The target is an MmcQ/YjbR family DNA-binding protein from Actinomycetes.

Target sequence: MAGWDDVRRIALDLPGVVEEDNGRTLSWRVGSTAFAWQRVLRRAERELLGGTAPEGPALGLRTADPAVVDALVLAQPDVYFTVAGYGVHPMVLLRVEAAAVEELDEALTEAWLCRAPRRLREELLGG

Starting minibinder sequence: MKKEELAFFLHETLEAVLEAADDSDGIFSFRFTVGGFPASGSVEFKKGLSRKEKKELVDEILDDKLDEFLEWLKKR

Structure prediction before any mutation:
């Protein structure tokens, strides 16, 4: 299963990605926009999640719209989840330790595609 | 503002408070209002606390504020 080293490697391999460290959490942006970030879960959120709460931060990911969030959570509830406010923004949370590296790669790439300018999307897709 | 929007904005505000505490010595205090929910708090940092120790003290206060916020939302 995946770890934070996998998250960093995959994100930094995407065109134009910059990792930002604010002293508490890492985030990954393309241009001026974050597409992925470490999301620290607070006590109330951990209590609601119970035994499914990750030990450390979750991975926050941009999605194309709220329907994508709902679909991901429905299809893979062990991997994807939300906390209050996330689905409507549209953002989803991922338990890194529950994800296969291939799933992590797809999720980070899709989040990046939501924010990347066309020239970088064309670079990634060959087009 | 919908409850989900308030919760998202509340989280962002709590993170901003935590980040502000990194540069503080002595007495650290904060005050904000999100969607009509008011919150404030203060803590005195003992001499010699690490950045990690300061964050842990502030995090506990912010966790209490999130609990209060969630209860406030139920009453709306």
């Amino acid at each position: 299963m995946a770890g934070w080293d996998d998250v960093r490697r995959i994100a930094l391999d995407l065109p134009g990605v910059v990792e930002e460290d604010n002293g508490r959490t890492l985030s990954w942006r393309v241009g001026s926009t974050a597409f992925a970030w470490q999301r620290v879960l607070r006590r109330a959120e951990r209590e609601l999640l119970g035994g499914t709460a990750p030990e450390g931060p979750a991975l926050g990911l941009r999605t194309a719209d709220p329907a994508v969030v709902d679909a991901l959570v429905l299809a893979q509830p062990d991997v994807y989840f939300t906390v209050a406010g996330y689905g409507v923004h549209p953002m989803v949370l991922l338990r890194v330790e529950a994800a296969a590296v291939e799933e992590l790669d797809e999720a980070l790439t899709e989040a990046w595609l939501c924010r990347a300018p066309r020239r970088l999307r064309e670079e990634l897709l060959g087009g | 503002m919908k409850k989900e929007e308030l919760a998202f904005f509340l989280h962002e505000t709590l993170e901003a408070v935590l980040e502000a505490a990194d540069d503080s010595d002595g007495i650290f205090s904060f005050r904000f209002t999100v969607g009509g929910f008011p919150a404030s708090g203060s803590v005195e940092f003992k001499k010699g606390l690490s950045r990690k120790e300061k964050k842990e003290l502030v995090d506990e206060i912010l966790d209490d504020k999130l609990d209060e916020f969630l209860e406030w939302l139920k009453k709306r």

Every structure and outcome described here is a computed view of the interface, with no laboratory measurement behind it.

## Step 1: positions 19 and 63

There is reason to expect that changing the binder's E to Q at position 19 and D to Q at position 63 makes binding much weaker. E19 only grazes target N22, whereas D63 forms a salt bridge with target R42 and hydrogen bonds with target R43. The variant cannot be placed reliably, but losing an acid beside two arginines is a plausible cause.

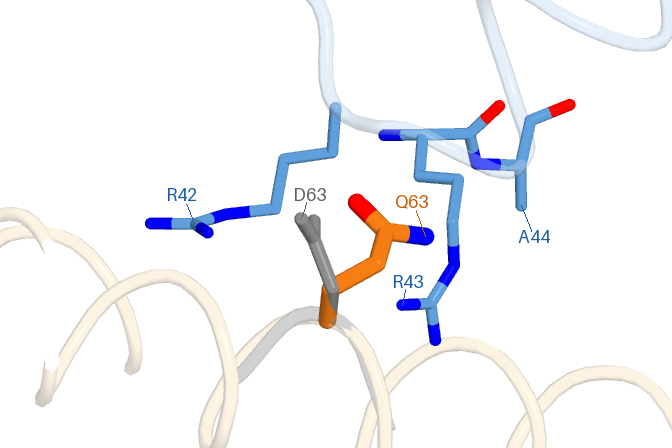
D to Q at position 63, overlaid on the earlier pose, with the old side chain gray, the new one orange and target R42, R43 and A44 blue. Here and below, any dashes link polar atoms that lie close in one sampled model; the description keeps to bonds found in a majority of the models.

## Step 2: positions 8, 11 and 55

This mutant carries F to E at position 8, H to R at position 11 and K to A at position 55; predicted binding is greatly diminished. Originally, binder F8 rests against target G85, Y86, H89 and M91, H11 hydrogen-bonds to target R39, and K55 touches target R24. No dependable complex emerges, perhaps because a carboxylate suits the ring's site poorly or the new arginine repels target R39.

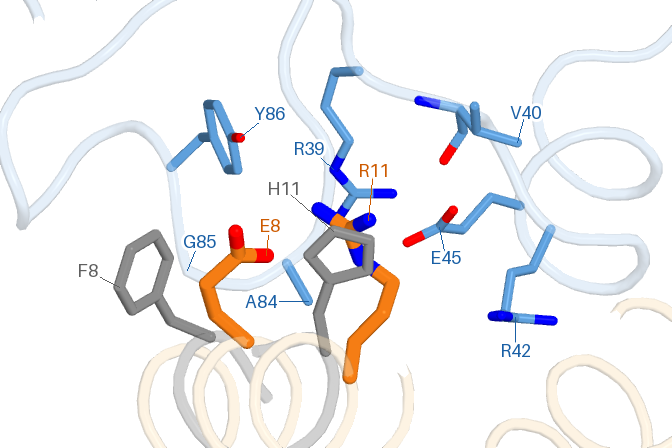
F to E at position 8 and H to R at position 11, overlaid on the earlier pose near target R39, G85 and Y86.

## Step 3: positions 5 and 64

The binder is altered by E to T at position 5 and D to Q at position 64. Its modelled grip is thereby greatly loosened. Binder E5 hydrogen-bonds to target H89 and D64 pairs with target R43, so either acid may matter, although the variant's own placement is uncertain.

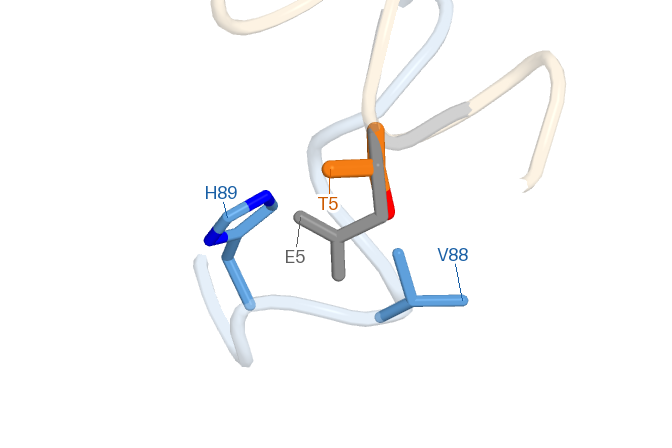
E to T at position 5, overlaid on the earlier pose beside target V88 and H89.

## Step 4: positions 55 and 70

With K to A at position 55 and L to Y at position 70, predicted affinity increases greatly, and this variant replaces the start as the running best. Both changes lie in the binder's second helix. A55 still touches target R24 but brings no positive charge to it, while Y70 lies against target A44, which leucine scarcely reached. Reduced repulsion and fuller contact may both contribute.

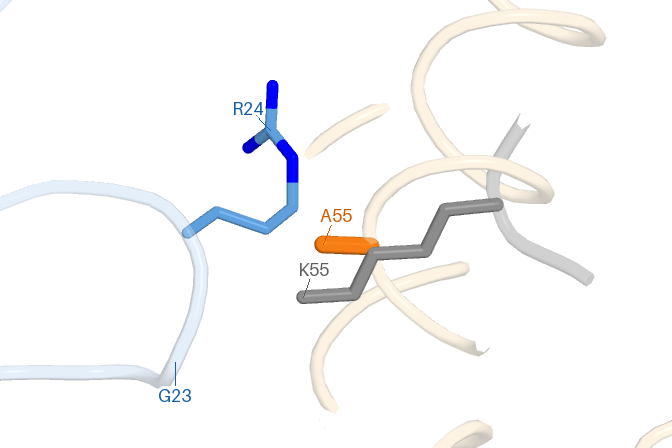
K to A at position 55, beside target G23 and R24.

## Step 5: positions 8, 66 and 74

In predicted binding, combining F to H at position 8, L to Q at position 66 and K to R at position 74 is a large setback from the running best. Binder H8 keeps target H89 but loses G85, Y86 and M91, while Q66 keeps target R42 but loses A44 and E45. Position 74 makes no lasting contact either way. The combined loss of packing may be responsible.

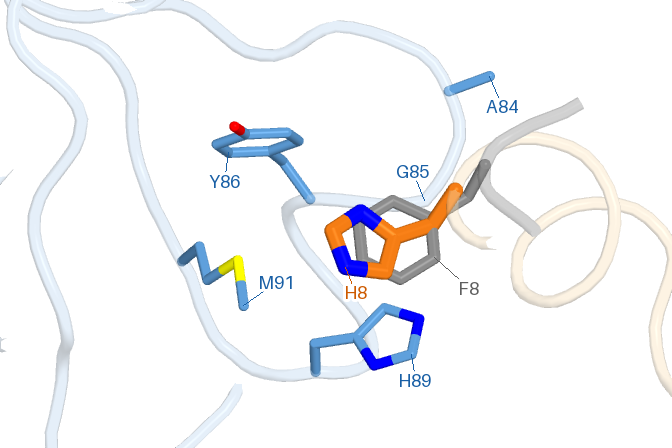
F to H at position 8, with target G85, Y86, H89 and M91.

## Step 6: positions 11, 51 and 63

Much weaker binding is expected from H to Q at position 11, R to Y at position 51 and D to E at position 63. In the running best, H11 touches target R39 and R42, R51 forms a salt bridge with target D21, and D63 pairs with target R42 and R43. Without a trustworthy structure for the variant, the cause remains open.

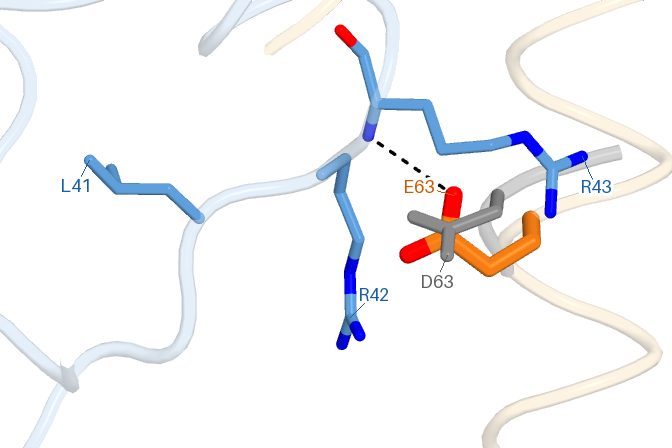
D to E at position 63, beside target L41, R42 and R43.

## Step 7: positions 8 and 11

The mutant has F to Y at position 8 and H to W at position 11; computed binding is sharply diminished. Binder Y8 retains phenylalanine's neighbours, while W11 keeps target R39 but loses R42. Binder D63 also loses its hydrogen bond to the backbone of target R43, suggesting that this bulkier pair disturbs the fit of the second helix.

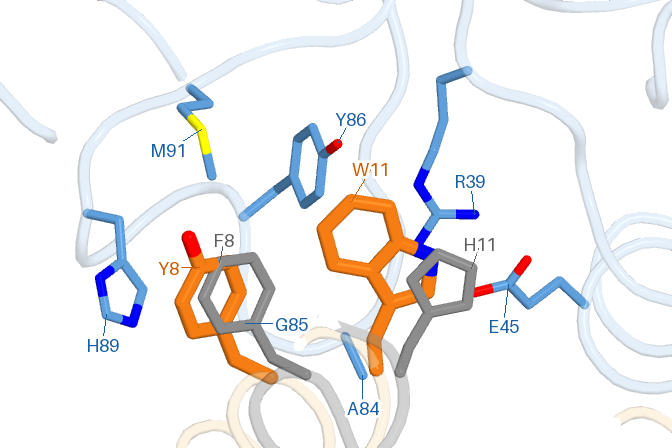
F to Y at position 8 and H to W at position 11, with target R39, Y86 and H89.

## Step 8: positions 59 and 64

The binder receives D to N at position 59 and D to G at position 64, and its predicted grip loosens severely. The salt bridges from D59 to target R24 and R42 give way to hydrogen bonding with R42. G64 hardly reaches target R43, the former partner of D64. Neutral residues seem poor substitutes for acids facing these arginines.

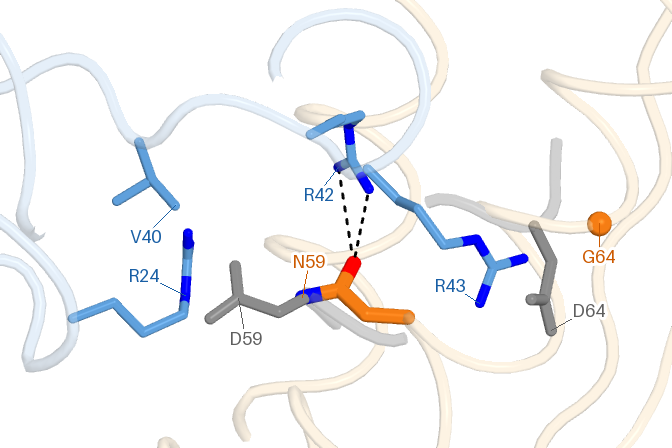
D to N at position 59 and D to G at position 64, with target R24, R42 and R43.

## Step 9: positions 8 and 70

For the variant with F to E at position 8 and Y to I at position 70, modelled affinity decreases greatly. The changes remove the rings that meet the target's loop around Y86 and its helix at A44. No reliable arrangement is found, so lost aromatic packing is only an inference.

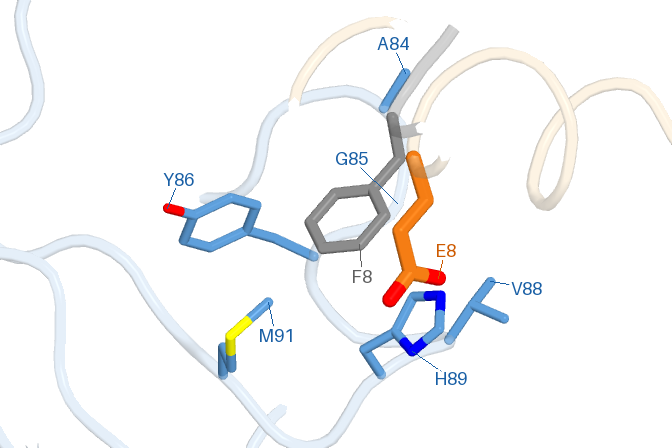
F to E at position 8, overlaid on the earlier pose with target G85, Y86, H89 and M91.

## Step 10: positions 4, 55 and 59

In computed binding, E to M at position 4, A to Y at position 55 and D to Q at position 59 together fall far behind the running best. Beforehand, binder E4 touches target A84, A55 touches target R24, and D59 pairs with target R24 and R42. The variant's placement is unresolved; lost charge and crowding near target R24 are both possible causes.

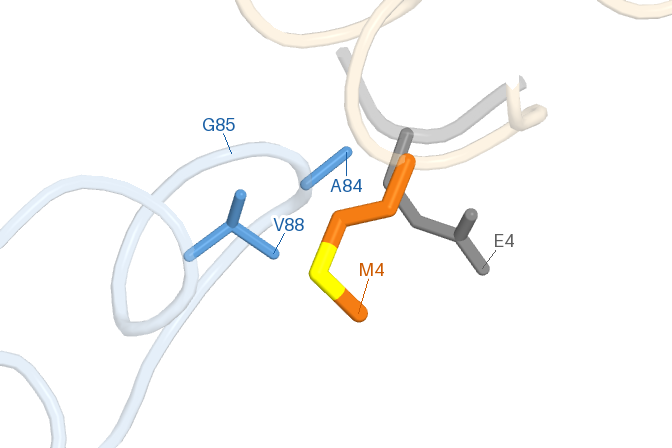
E to M at position 4, overlaid on the earlier pose near target A84, G85 and V88.

## Step 11: positions 5 and 59

There is reason to expect that E to Q at position 5 with D to T at position 59 makes binding far weaker. Binder E5 lies against target V88 in the running best, and threonine cannot reproduce the salt bridges from D59 to target R24 and R42. Lost charge is again suspect, though no convincing complex is available to inspect.

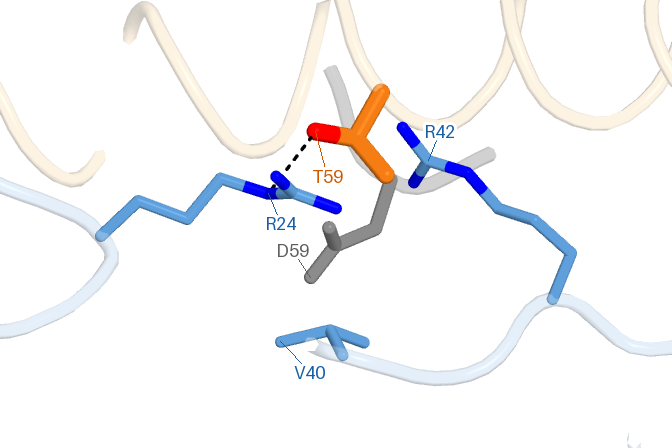
D to T at position 59, with target R24, V40 and R42.

## Step 12: positions 9, 66 and 71

This mutant combines F to E at position 9, L to S at position 66 and E to K at position 71; predicted binding is enhanced, and it becomes the running best. Positions 9 and 71 have no persistent target contact before or after, and S66 only brushes target R42 and A44, where leucine sat closely. Elsewhere, binder E4 gains a hydrogen bond to the backbone of target G85, and A7 meets target A84. The changed residues' own contacts do not explain the gain.

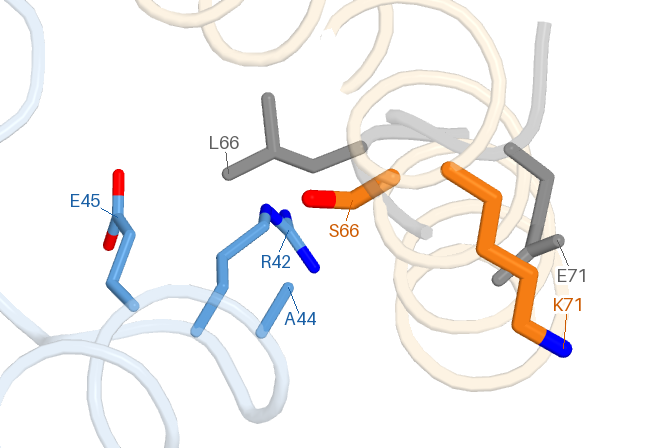
L to S at position 66 and E to K at position 71, with target R42, A44 and E45.

## Step 13: positions 14 and 22

The binder is altered by L to Q at position 14 and D to L at position 22. Its modelled grip tightens, and both changes are carried forward. Q14 turns a simple contact with target R42 into a hydrogen bond, while L22 trades a salt bridge with target R24 for contact with target N22. Binder D59 gains a salt bridge to that arginine, and both D59 and D63 add hydrogen bonds, so the benefit may be partly indirect.

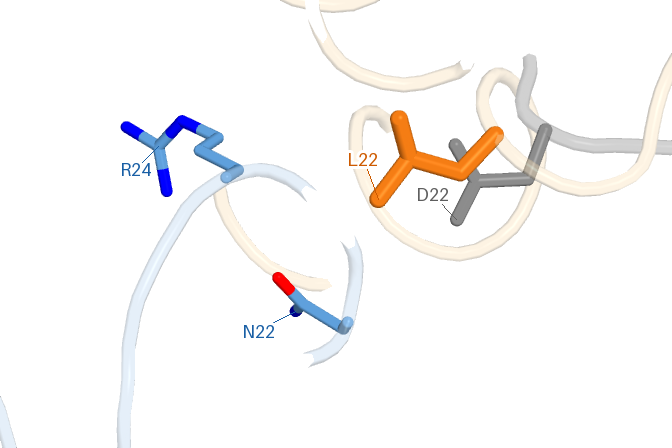
D to L at position 22, beside target N22 and R24.

## Step 14: positions 15 and 63

With E to W at position 15 and D to E at position 63, predicted affinity decreases steeply. Binder E15 pairs with target R24, whereas W15 merely skims target T25, W37 and Q38. E63 keeps the aspartate's interactions, although binder D59 loses a backbone hydrogen bond with target R42. The lost salt bridge is the most visible explanation, but the longer acid may contribute.

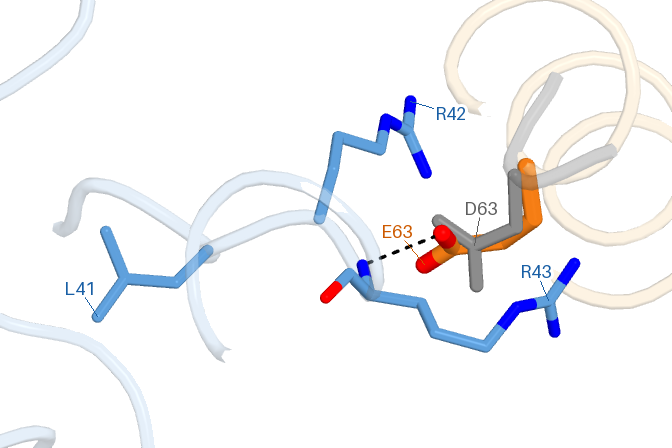
D to E at position 63, with target L41, R42 and R43.

## Step 15: positions 7 and 8

In modelled binding, A to E at position 7 with F to I at position 8 is a loss relative to the running best. Binder E7 still touches target A84. I8 reaches target G85, V88 and H89 but gives up Y86, M91 and the backbone hydrogen bond with A84, and binder E5 loses its hydrogen bond to target H89. A branched side chain may fit this loop less well than a flat ring.

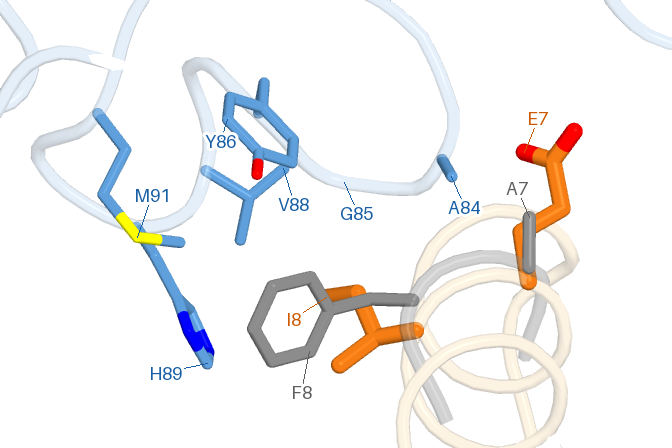
F to I at position 8 and A to E at position 7, with target A84, Y86, H89 and M91.

## Step 16: positions 8 and 11

Changing F to H at position 8 and H to Y at position 11 is expected to leave binding about as strong, and the running best stands. H8 keeps phenylalanine's packing partners and hydrogen-bonds to the backbone of target A84. Y11 lies against target R39 and Y86, hydrogen-bonding to Y86 where histidine bonded to R39. The contrast with step 5 suggests that histidine's fit at position 8 depends on its surroundings.

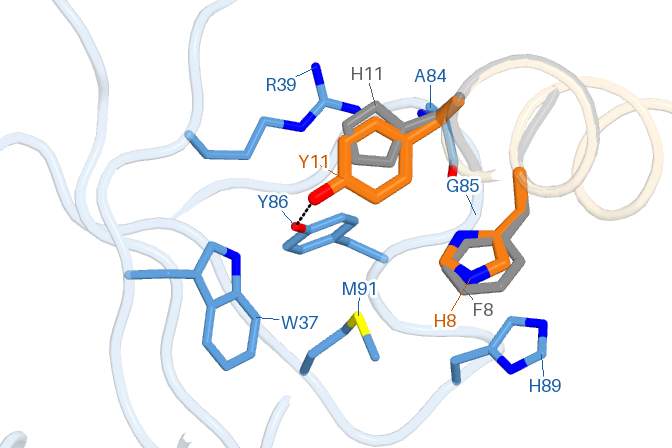
F to H at position 8 and H to Y at position 11, with target R39, A84, Y86 and H89.

## What the predictions favor

The best design overall is that of step 13, which also carries the changes from steps 4 and 12. It has a confidently modelled interface and is predicted to bind far better than the start.

Final sequence: MKKEELAFELHETQEAVLEAALDSDGIFSFRFTVGGFPASGSVEFKKGLSRKEKAELVDEILDDKSDEFYKWLKKR

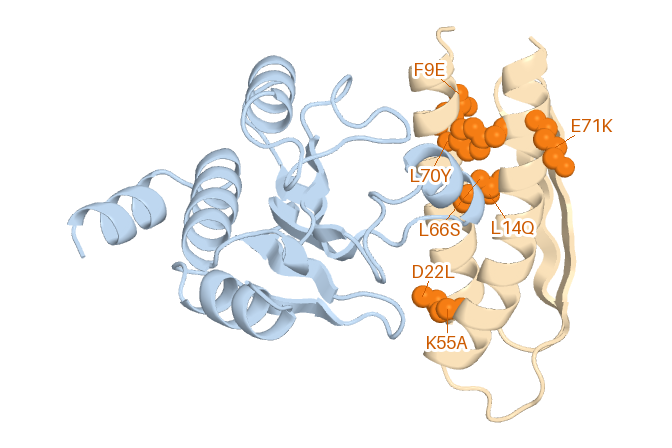
The whole final complex, with the target pale blue, the binder pale orange and side chains that differ from the start as orange spheres.

The predictions favor an acidic face toward target R24, R42 and R43, supplied by binder E15, D59, D63, D64 and D67. Around it they favor a small, uncharged A55 together with an aromatic Y70, and a hydrogen-bonding Q14 together with a nonpolar L22, each supported only as a pair. Position 66 need not be hydrophobic.

Against the target's loop from A84 to M91, they favor a flat ring at binder position 8, accompanied by a polar ring at position 11 facing target R39. F8 with H11 and H8 with Y11 serve about equally, whereas Y8 with W11 fares much worse.

The predictions disfavor glutamate or isoleucine at position 8, removing the acids at positions 5, 15, 59, 63 or 64, and lengthening D63 to glutamate. Because each of these changes comes with others, the recurring pattern is better supported than the verdict on any single residue.